Nanobody mutations at a helical site on an Amycolatopsis carboxymuconolactone decarboxylase family protein

The target is a carboxymuconolactone decarboxylase family protein from Amycolatopsis, and the sequence used may be one domain of it. The site poses a mixed chemical problem. Its helices offer a greasy surface built from L55, A56, L62, V84, L88 and F89, but acidic E92 and E94 lie at one side, and a loop carrying R21, P22, R24 and P26 brings positive charge and proline at another. A binder has to bury nonpolar side chains while also finding partners for charges of both signs.

Target sequence: MTRMARVPPAPLTAERAEALRPYRLPDGTTIPIFAVLAHSPAALGDLRRATRACLAETELPLRYREIVILRVCALTGAEPEWAVHAGLFAGEAELGPRELAATLVPAAGSACWTPVETLLLQAVEQLCEQLTIDDDLWPRLSAVMPPRQLIELLTMSAQYHKVAMLTNALRLPVPEGLPRFRDHPHAEVRNDEENVDGHACPREHQ

The binder is a nanobody, which meets the target mainly through its three variable loops, CDR1, CDR2 and CDR3. Residues are numbered sequentially along each chain, not by an antibody scheme. In the starting design, CDR1 places H31 on the target's L62 and F33 on F89 and E92. CDR2 residues S53, K54 and T55 bond to E92, and CDR3 lays W97, M99, V100 and F101 along the helices and the loop.

Starting binder: QVQLQESGGGLVQAGGSLRLSCAASGSTFSHFFMGWYRQAPGKQREFVAISGSKTTIYAGSVKGRFTISRDNAKNTVYLQMNSLEPEDTAVYYCNVWNMVFEYWGQGTQVTVSA

Predicted starting complex, target first:
């Protein structure tokens, strides 16, 4: 069943079209969150600045960046955002179908992550569930990540929770031709008709 | 501040080949997609191919005939166009893009005569 967006894309003006140019997929379609947020210059501006910070200005390695984003999106049920990152950046980050499926389940249950990546994913999971990183995990994480990357892990996780709230509250669609949660059979997530609703943090609905 | 320098366009007979190149300067491009779009007279600009550092994506109409490649040391993308048809006649634009920034070349004309 196709989700119906609660707010339509903003009608294009010359100003909006220029502001949205970087957020078009190769097939020419504008990524829905940007197209809808263009109703509010302030909201679009904020999203643009944060997207720049997360995707262009981070010192997180590309693979860590994408693992964090994909895991946050999986935990929060933000399939449209998960789909964009899986479709555009997974190959660049050397994340194959096995790793993509592994973002849909807890890190502790997967064999495909390095020890550092497991720590990274556990941090994302704790941030989603309890809005902090506990005293057992923090020293282990800080031993392997410099302070700038620790801060950017936190701000990136927070930003993609914000993206997820917007995505889910607005019921944004998955763009055509991108990967879907159901395409990755490693996950036990059932979809209702379709399948599973209840993509909520801190609990992932299976 | 990013500068794109395109070359390699021209006139070619149907069935022939051309190689386009586009050199980018002014930024590190390890996380940028580099690629090509084209615009035929009276038509909208359409996607041809893009290359990341590890991946490639082609439009269906050119798959098997065109090959995109990339020299990361020179920040240069190439489009090898084989088995050219008159329908490939267009202005070809170099594009550098990362979902944050987007840069375009000025375009180079490719004309395929019957």
């Amino acid at each position: 069943m196709t989700r119906m967006a609660r707010v339509p894309p903003a009608p294009l003006t010359a100003e909006r079209a220029e502001a949205l140019r970087p957020y078009r997929l190769p097939d020419g379609t504008t990524i829905p969150i940007f197209a809808v947020l263009a109703h509010s210059p302030a909201a679009l501006g904020d999203l643009r600045r944060a997207t720049r910070a997360c995707l262009a200005e981070t010192e997180l390695p590309l693979r860590y960046r994408e693992i964090v984003i994909l895991r946050v999106c999986a935990l929060t049920g933000a399939e449209p955002e998960w789909a964009v990152h899986a479709g555009l950046f997974a190959g660049e980050a050397e994340l194959g179908p096995r790793e993509l499926a592994a973002t849909l389940v807890p890190a502790a249950g997967s064999a495909c992550w390095t020890p550092v990546e497991t720590l990274l994913l556990q941090a994302v999971e704790q941030l989603c569930e309890q809005l902090t990183i506990d005293d057992d995990l923090w020293p282990r994480l800080s031993a392997v990540m410099p302070p700038r990357q620790l801060i950017e892990l936190l701000t990136m996780s927070a930003q993609y929770h914000k993206v997820a709230m917007l995505t889910n509250a607005l019921r944004l669609p998955v763009p055509e031709g991108l990967p879907r949660f159901r395409d990755h059979p490693h996950a036990e997530v059932r979809n209702d008709e379709e399948n599973v609703d209840g993509h909520a943090c801190p609990r992932e609905h299976q | 501040q990013v500068q794109l320098q395109e070359s390699g366009g021209g006139l070619v007979q149907a069935g022939g080949s051309l190689r386009l190149s586009c050199a980018a300067s002014g930024s590190t491009f390890s996380h940028f997609f580099m690629g090509w779009y084209r615009q035929a007279p009276g038509k909208q600009r359409e996607f041809v191919a893009i290359s990341g550092s590890k991946t490639t994506i082609y439009a269906g109409s050119v798959k098997g005939r065109f090959t995109i490649s990339r020299d990361n040391a020179k920040n240069t993308v190439y489009l090898q166009m084989n088995s050219l048809e008159p329908e490939d006649t267009a202005v070809y634009y170099c594009n550098v893009w990362n979902m944050v920034f987007e840069y375009w070349g000025q375009g180079t004309q490719v004309t395929v005569s019957a």

All structures and binding effects described here are computed predictions; none has been measured. Each step changes the working design, meaning the best design so far, and a mutation is carried forward only if the prediction improves.

Step 1 makes the mutation F33Y in CDR1. It is predicted to be strongly harmful, so the working design stays as it was. F33 lies against the target's F89 and E92. With Y33 the model finds no dependable placement for the binder, so there are no new contacts to compare. Tyrosine keeps the aromatic ring and adds a polar hydroxyl, which probably suits this packed spot poorly.

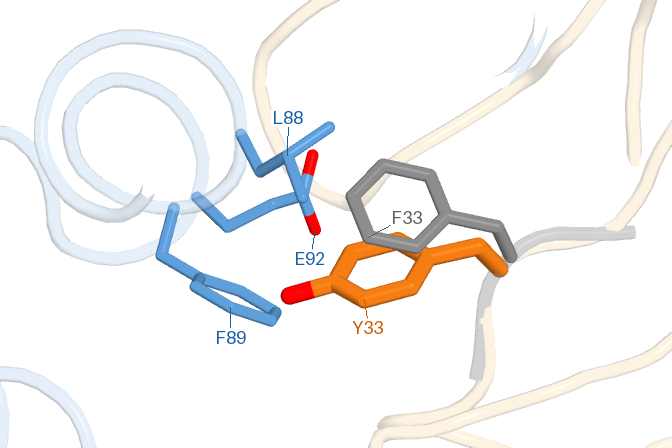
F33Y, with the old side chain in gray, the new one in orange and the target's L88, F89 and E92 in blue, the variant laid onto the earlier design's pose. Here and below, any dashes link polar atoms that lie close in one sampled model; the discussion ignores those that don't recur across predictions.

Step 2 makes the mutation S53T in CDR2. The change is predicted to be helpful, by a plain margin, and T53 joins the working design. S53 bonds to the target's E92 through both its backbone and its side chain, and T53 keeps both bonds. The visible gain is at the binder's H31, which now also touches F89 and E92 and hydrogen-bonds to E92. Threonine retains the hydroxyl and adds a methyl group, but the contacts do not show how that helps H31.

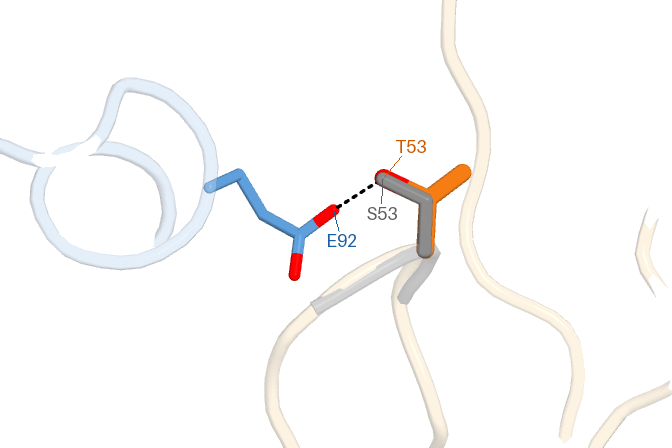
S53T beside the target's E92.

Step 3 makes two mutations in CDR3, M99I and F101T. Together they are predicted to be strongly harmful, and the working design is kept. M99 sits among the target's I31, L55, V84, L88 and F89, while F101 only grazes P22. The altered binder has no reliable modelled position. Both new side chains are smaller than the old ones, so lost nonpolar contact is a possible reason, but the pair cannot be split into separate effects.

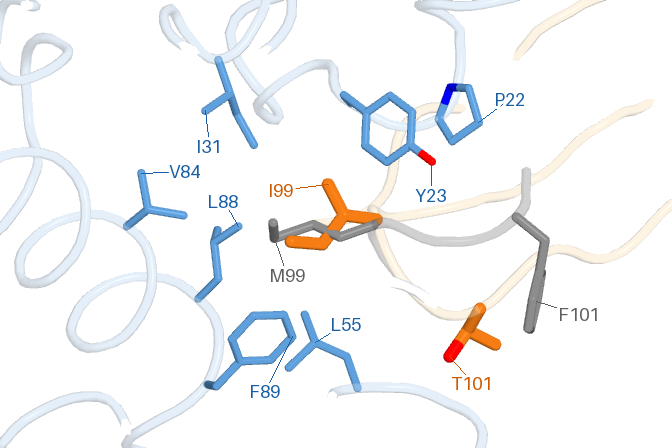
M99I and F101T, with the target's P22, Y23, I31, L55, V84, L88 and F89.

Step 4 makes the mutation H31I in CDR1. A strongly harmful effect is predicted, and H31 remains in the working design. H31 packs against the target's L62, F89 and E92 and hydrogen-bonds to E92; I31 keeps only L62. Elsewhere, the binder's T55 no longer packs against E92, and M99 leaves L88. Isoleucine cannot make a side-chain hydrogen bond, so the loss of a polar partner for E92 is a likely part of the cost.

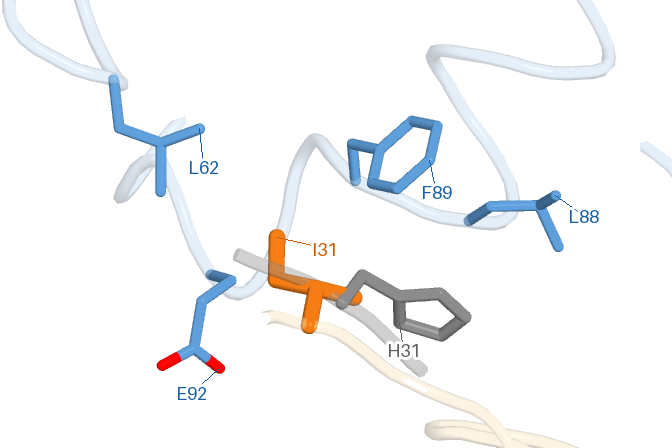
H31I near the target's L62, L88, F89 and E92, the old binder laid onto the new pose.

Step 5 makes the mutation F33M, returning to the CDR1 position of step 1. This too is predicted to be strongly harmful, and F33 stays. The phenylalanine's contacts with the target's F89 and E92 have no modelled replacement, because the binder's position is again unsettled. Methionine is nonpolar but has no ring, which suggests that greasiness alone is not enough beside F89.

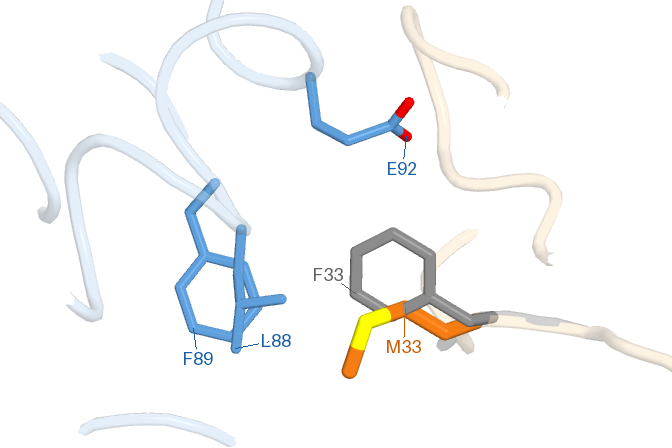
F33M with the target's L88, F89 and E92, the variant laid onto the earlier design's pose.

Step 6 makes the mutation M99W in CDR3. The prediction is again strongly harmful, so M99 is retained. M99 fills a nonpolar setting made by the target's I31, L55, V84, L88 and F89. W99 leaves the model without a trustworthy arrangement. Tryptophan is also largely nonpolar but much bulkier, so size is the likelier problem.

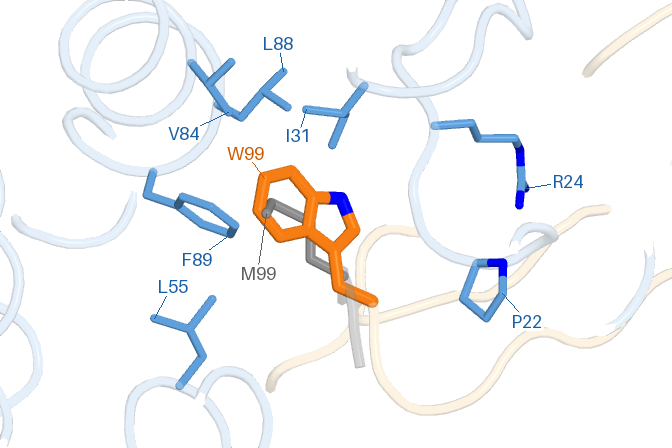
M99W with the target's P22, R24, I31, L55, V84, L88 and F89.

Step 7 makes the mutation S30L, at the CDR1 residue just before H31. It is predicted to be harmless, with about the same binding, and without a gain it is not adopted. The side chain of S30 hydrogen-bonds to the backbone of the target's L55, whereas L30 has no steady contact. H31 also loses F89 and E92, including its hydrogen bond. These losses would suggest a weaker binder, so the contacts do not explain the even result. They also caution against crediting the H31 bond with everything seen in step 4.

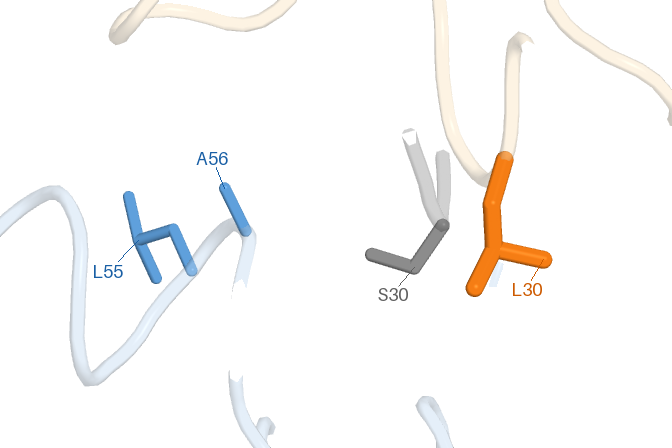
S30L beside the target's L55 and A56.

Step 8 makes the mutation K54Q in CDR2. Binding is predicted to suffer badly, a strongly harmful change, and K54 stays in place. K54 forms a salt bridge with the target's E94, packs against E92 and E94, and bonds to E92 through its backbone. None of this can be traced in the variant, which has no dependable modelled placement. Glutamine is polar but uncharged, so it cannot replace the salt bridge, a plausible reason for the loss.

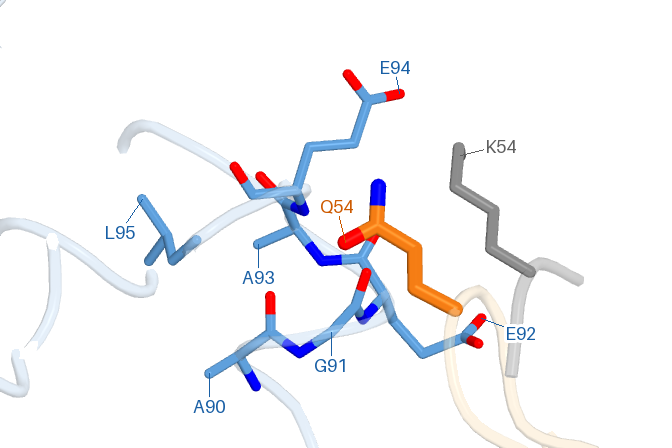
K54Q near the target's A90, G91, E92, A93, E94 and L95, the variant laid onto the earlier design's pose.

Step 9 makes two mutations, G52H in CDR2 and N98F in CDR3. As a pair they are predicted to be strongly harmful, and neither is carried forward. G52 comes only lightly against the target's E92, and N98 lightly against A56 and F89. The new version settles into no credible position. Both replacements are much larger, so crowding is a reasonable suspicion, though this step cannot say which one matters.

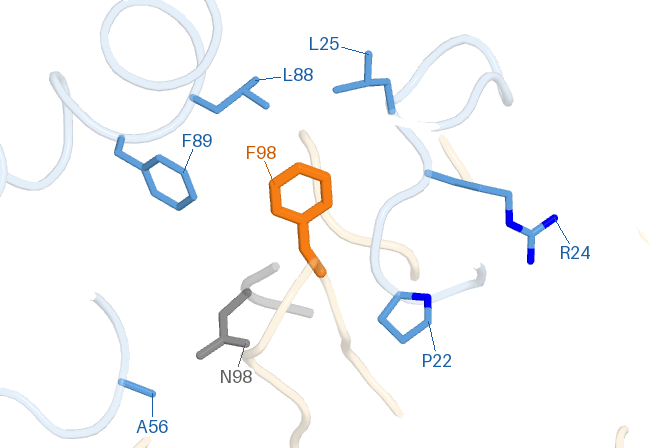
N98F with the target's P22, R24, L25, A56, L88 and F89.

Step 10 makes two mutations, T55P in CDR2 and F101W in CDR3. The combination is predicted to be strongly harmful, leaving the working design unchanged. T55 packs against the target's G91 and E92 and bonds to E92 through both backbone and side chain; F101 has only a light touch on P22. The variant's placement cannot be relied on. Proline has no side-chain hydroxyl and no backbone N–H, so it is poorly equipped to replace T55, but F101W may contribute as well.

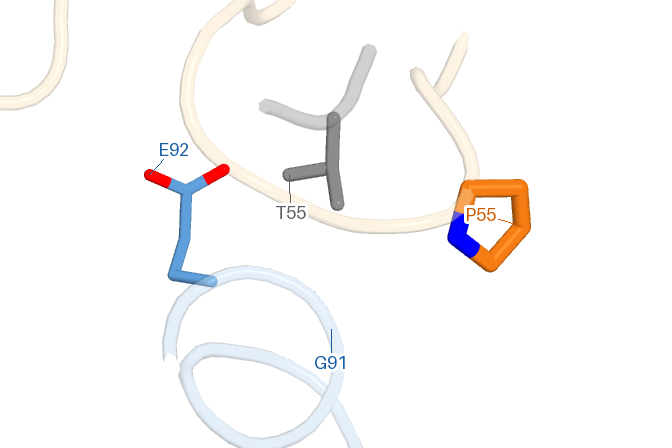
T55P with the target's G91 and E92, the variant laid onto the earlier design's pose.

Step 11 makes the mutation G52S in CDR2, on its own. Even so, it is predicted to be strongly harmful, and G52 is kept. The glycine makes only a slight contact with the target's E92, and no dependable pose emerges with S52. Since serine is small, the result suggests that position 52 has little room for any side chain. That makes G52H a credible contributor to step 9, without clearing N98F.

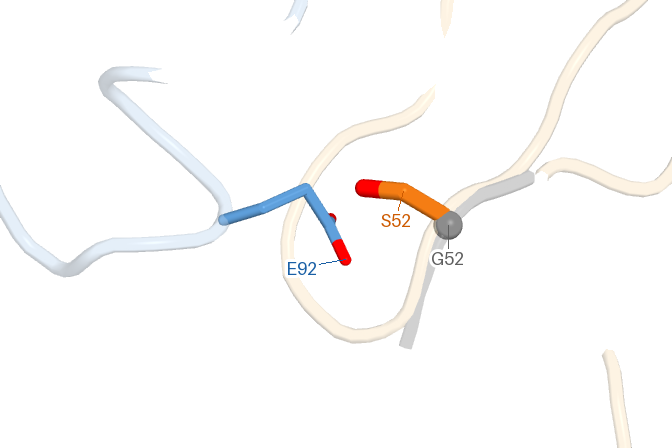
G52S beside the target's E92, the variant laid onto the earlier design's pose.

Step 12 makes the mutation F29E in CDR1. It is predicted to be helpful, again plainly, and E29 enters the working design. F29 merely skims the target's R52 and A56. E29 lies near E59, a residue of like charge, which should be unfavorable. S30 gains packing on A56, while the binder's E102 loses a salt bridge with R24. Those changes do not account for the improvement, and its cause remains open.

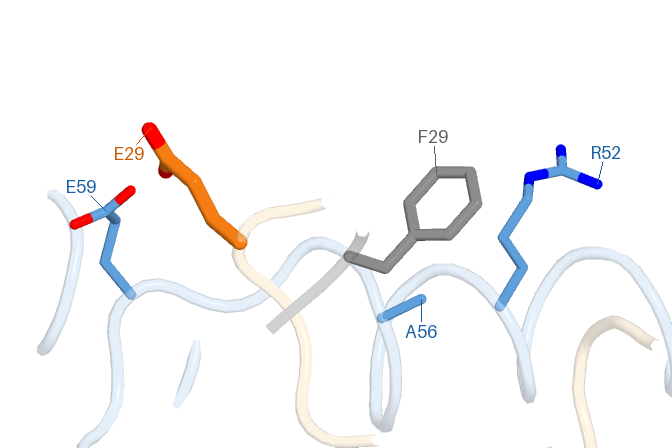
F29E with the target's R52, A56 and E59.

Step 13 makes the mutation M99L in CDR3. This one is predicted to be harmless, leaving binding about the same, so M99 stays. L99 keeps the target's I31, L55, L88 and F89 and gives up only V84; the close approach of E29 to E59 also disappears. Leucine is nonpolar and similar in size to methionine, which probably lets it occupy the same space.

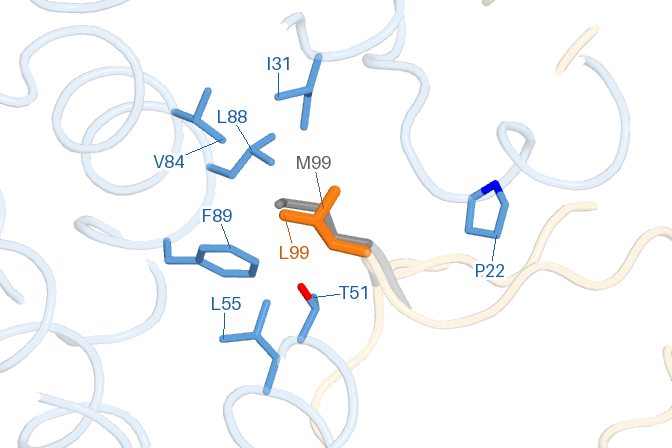
M99L with the target's P22, I31, T51, L55, V84, L88 and F89.

Step 14 makes two mutations, I57F in CDR2 and E102D in CDR3. Together they are predicted to be helpful, a plain improvement, and both are carried forward. I57 has no steady target contact, while F57 lightly meets G87 and L88. E102 packs against R21 and forms a salt bridge with it. D102 instead pairs with R24, packs against R21 and P22, and bonds to R21 through its backbone. The binder's Y37 also gains packing on P26 and hydrogen bonds to R24 and to the backbone of P26. The shorter acid still suits this positive area, but the benefit cannot be divided between the two mutations.

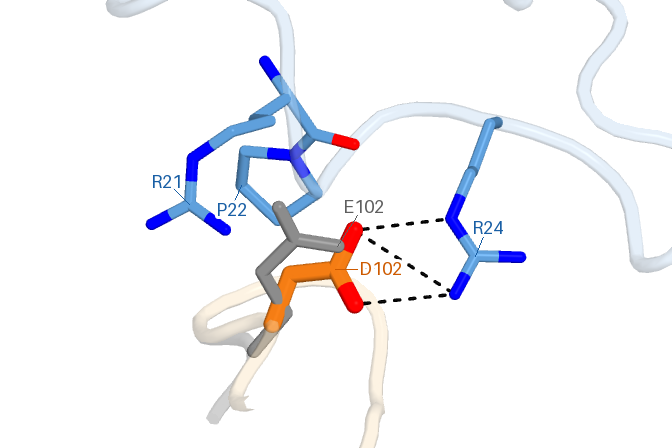
E102D with the target's R21, P22 and R24.

Step 15 makes the mutation T55Y in CDR2. Here the change is predicted to be harmful, to a plain rather than extreme degree, and T55 remains. Y55 still packs against the target's G91 and E92 and keeps its backbone bond to E92, but the side-chain bond to E92 is gone. F57 gains firmer packing on L88, which evidently does not compensate. The compact threonine seems better matched to E92 than the large tyrosine.

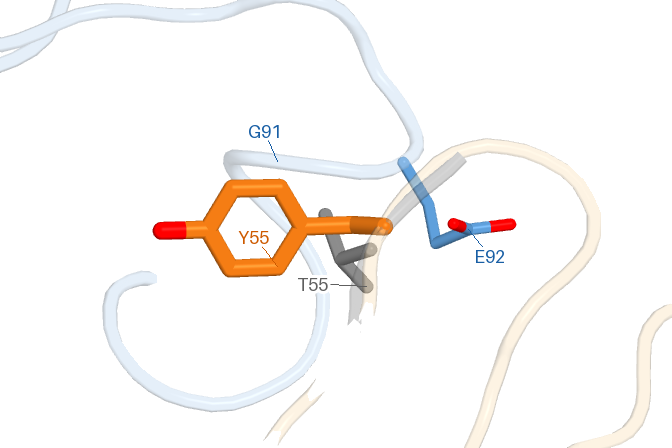
T55Y with the target's G91 and E92.

Step 16 makes the mutation F33L in CDR1. It is predicted to be strongly harmful, and the working design does not change. F33 now packs against the target's L88, F89 and E92, while L33 only brushes L88 and E92. H31 loses its packing on F89 and its hydrogen bond to E92, and W97 loses L25. Leucine is nonpolar but smaller and ringless, so it probably cannot fill the space that phenylalanine does.

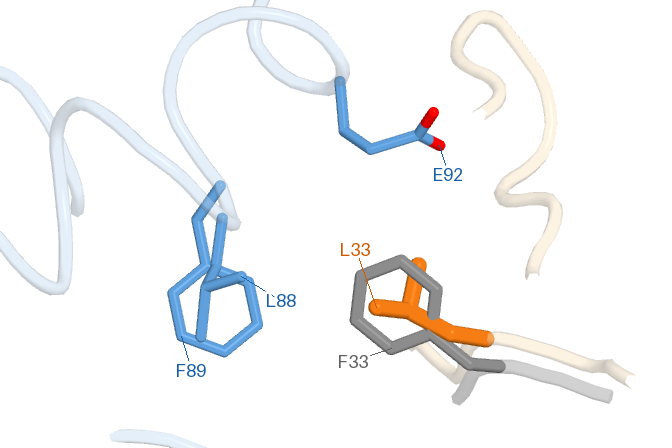
F33L with the target's L88, F89 and E92.

Step 17 makes two mutations, F57Y in CDR2 and D102N in CDR3. The pair is predicted to be harmful, by a plain margin, and the working design is retained. Y57 loses the light contact with the target's G87 and L88. N102 keeps the backbone bond to R21 and adds a side-chain bond to R21's backbone, but loses P22 and the salt bridge with R24. Y37 loses its hydrogen bonds to R24 and P26, and I50 leaves P26, while M99 gains the target's F34. Asparagine lacks aspartate's negative charge, a likely disadvantage beside R24, though F57Y may share the blame.

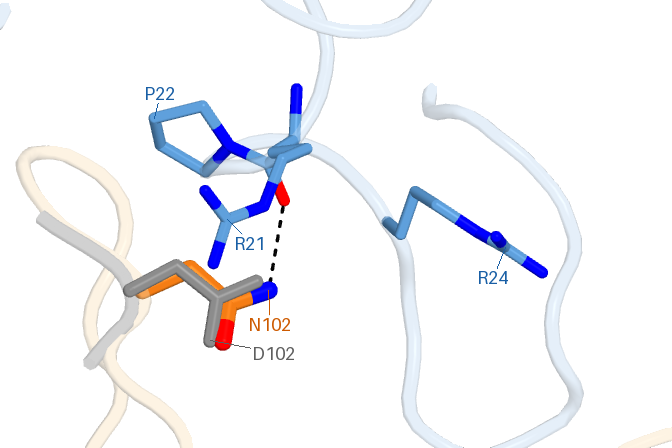
D102N with the target's R21, P22 and R24.

The best design overall is the one reached at step 14. It carries S53T, F29E, I57F and E102D, and its predicted binding is far better than that of the starting design.

Final binder: QVQLQESGGGLVQAGGSLRLSCAASGSTESHFFMGWYRQAPGKQREFVAISGTKTTFYAGSVKGRFTISRDNAKNTVYLQMNSLEPEDTAVYYCNVWNMVFDYWGQGTQVTVSA

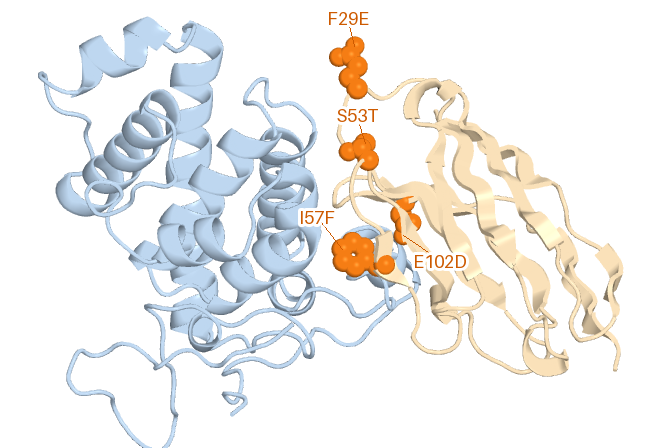
The whole final complex, with the target in pale blue, the binder in pale orange and the side chains that differ from the start as orange spheres.

For the nonpolar part of this target, the predictions favor phenylalanine at position 33, packed against L88, F89 and E92. Tyrosine, methionine and leucine all fare far worse there, so both the ring and the absence of a hydroxyl seem to matter. Position 99 favors a medium-sized, flexible nonpolar side chain: methionine and leucine are about equal, tryptophan is far too costly, and isoleucine remains unresolved because it was tried only alongside F101T. W97 reaches P22, R24, L25, P26 and L88 in the final model and looks central, but it was never varied.

Around E92 and E94, the predictions favor small hydroxyl-bearing residues at 53 and 55, with threonine better than serine at 53 and better than tyrosine at 55. They favor a positive charge at 54 and glycine at 52, where even serine is strongly harmful. Histidine is preferred to isoleucine at 31, although step 7 leaves doubt about how much its bond to E92 contributes.

Facing R21 and R24, an acid at 102 looks suitable. Aspartate appears in the best design and asparagine in a poorer one, but both were tested with changes at 57, so neither position's share is settled. Glutamate at 29 is favored for reasons the contacts do not reveal. In short, the predictions favor keeping the aromatic anchor at 33, matching charge at the rims, and avoiding bulk at 52 and 99.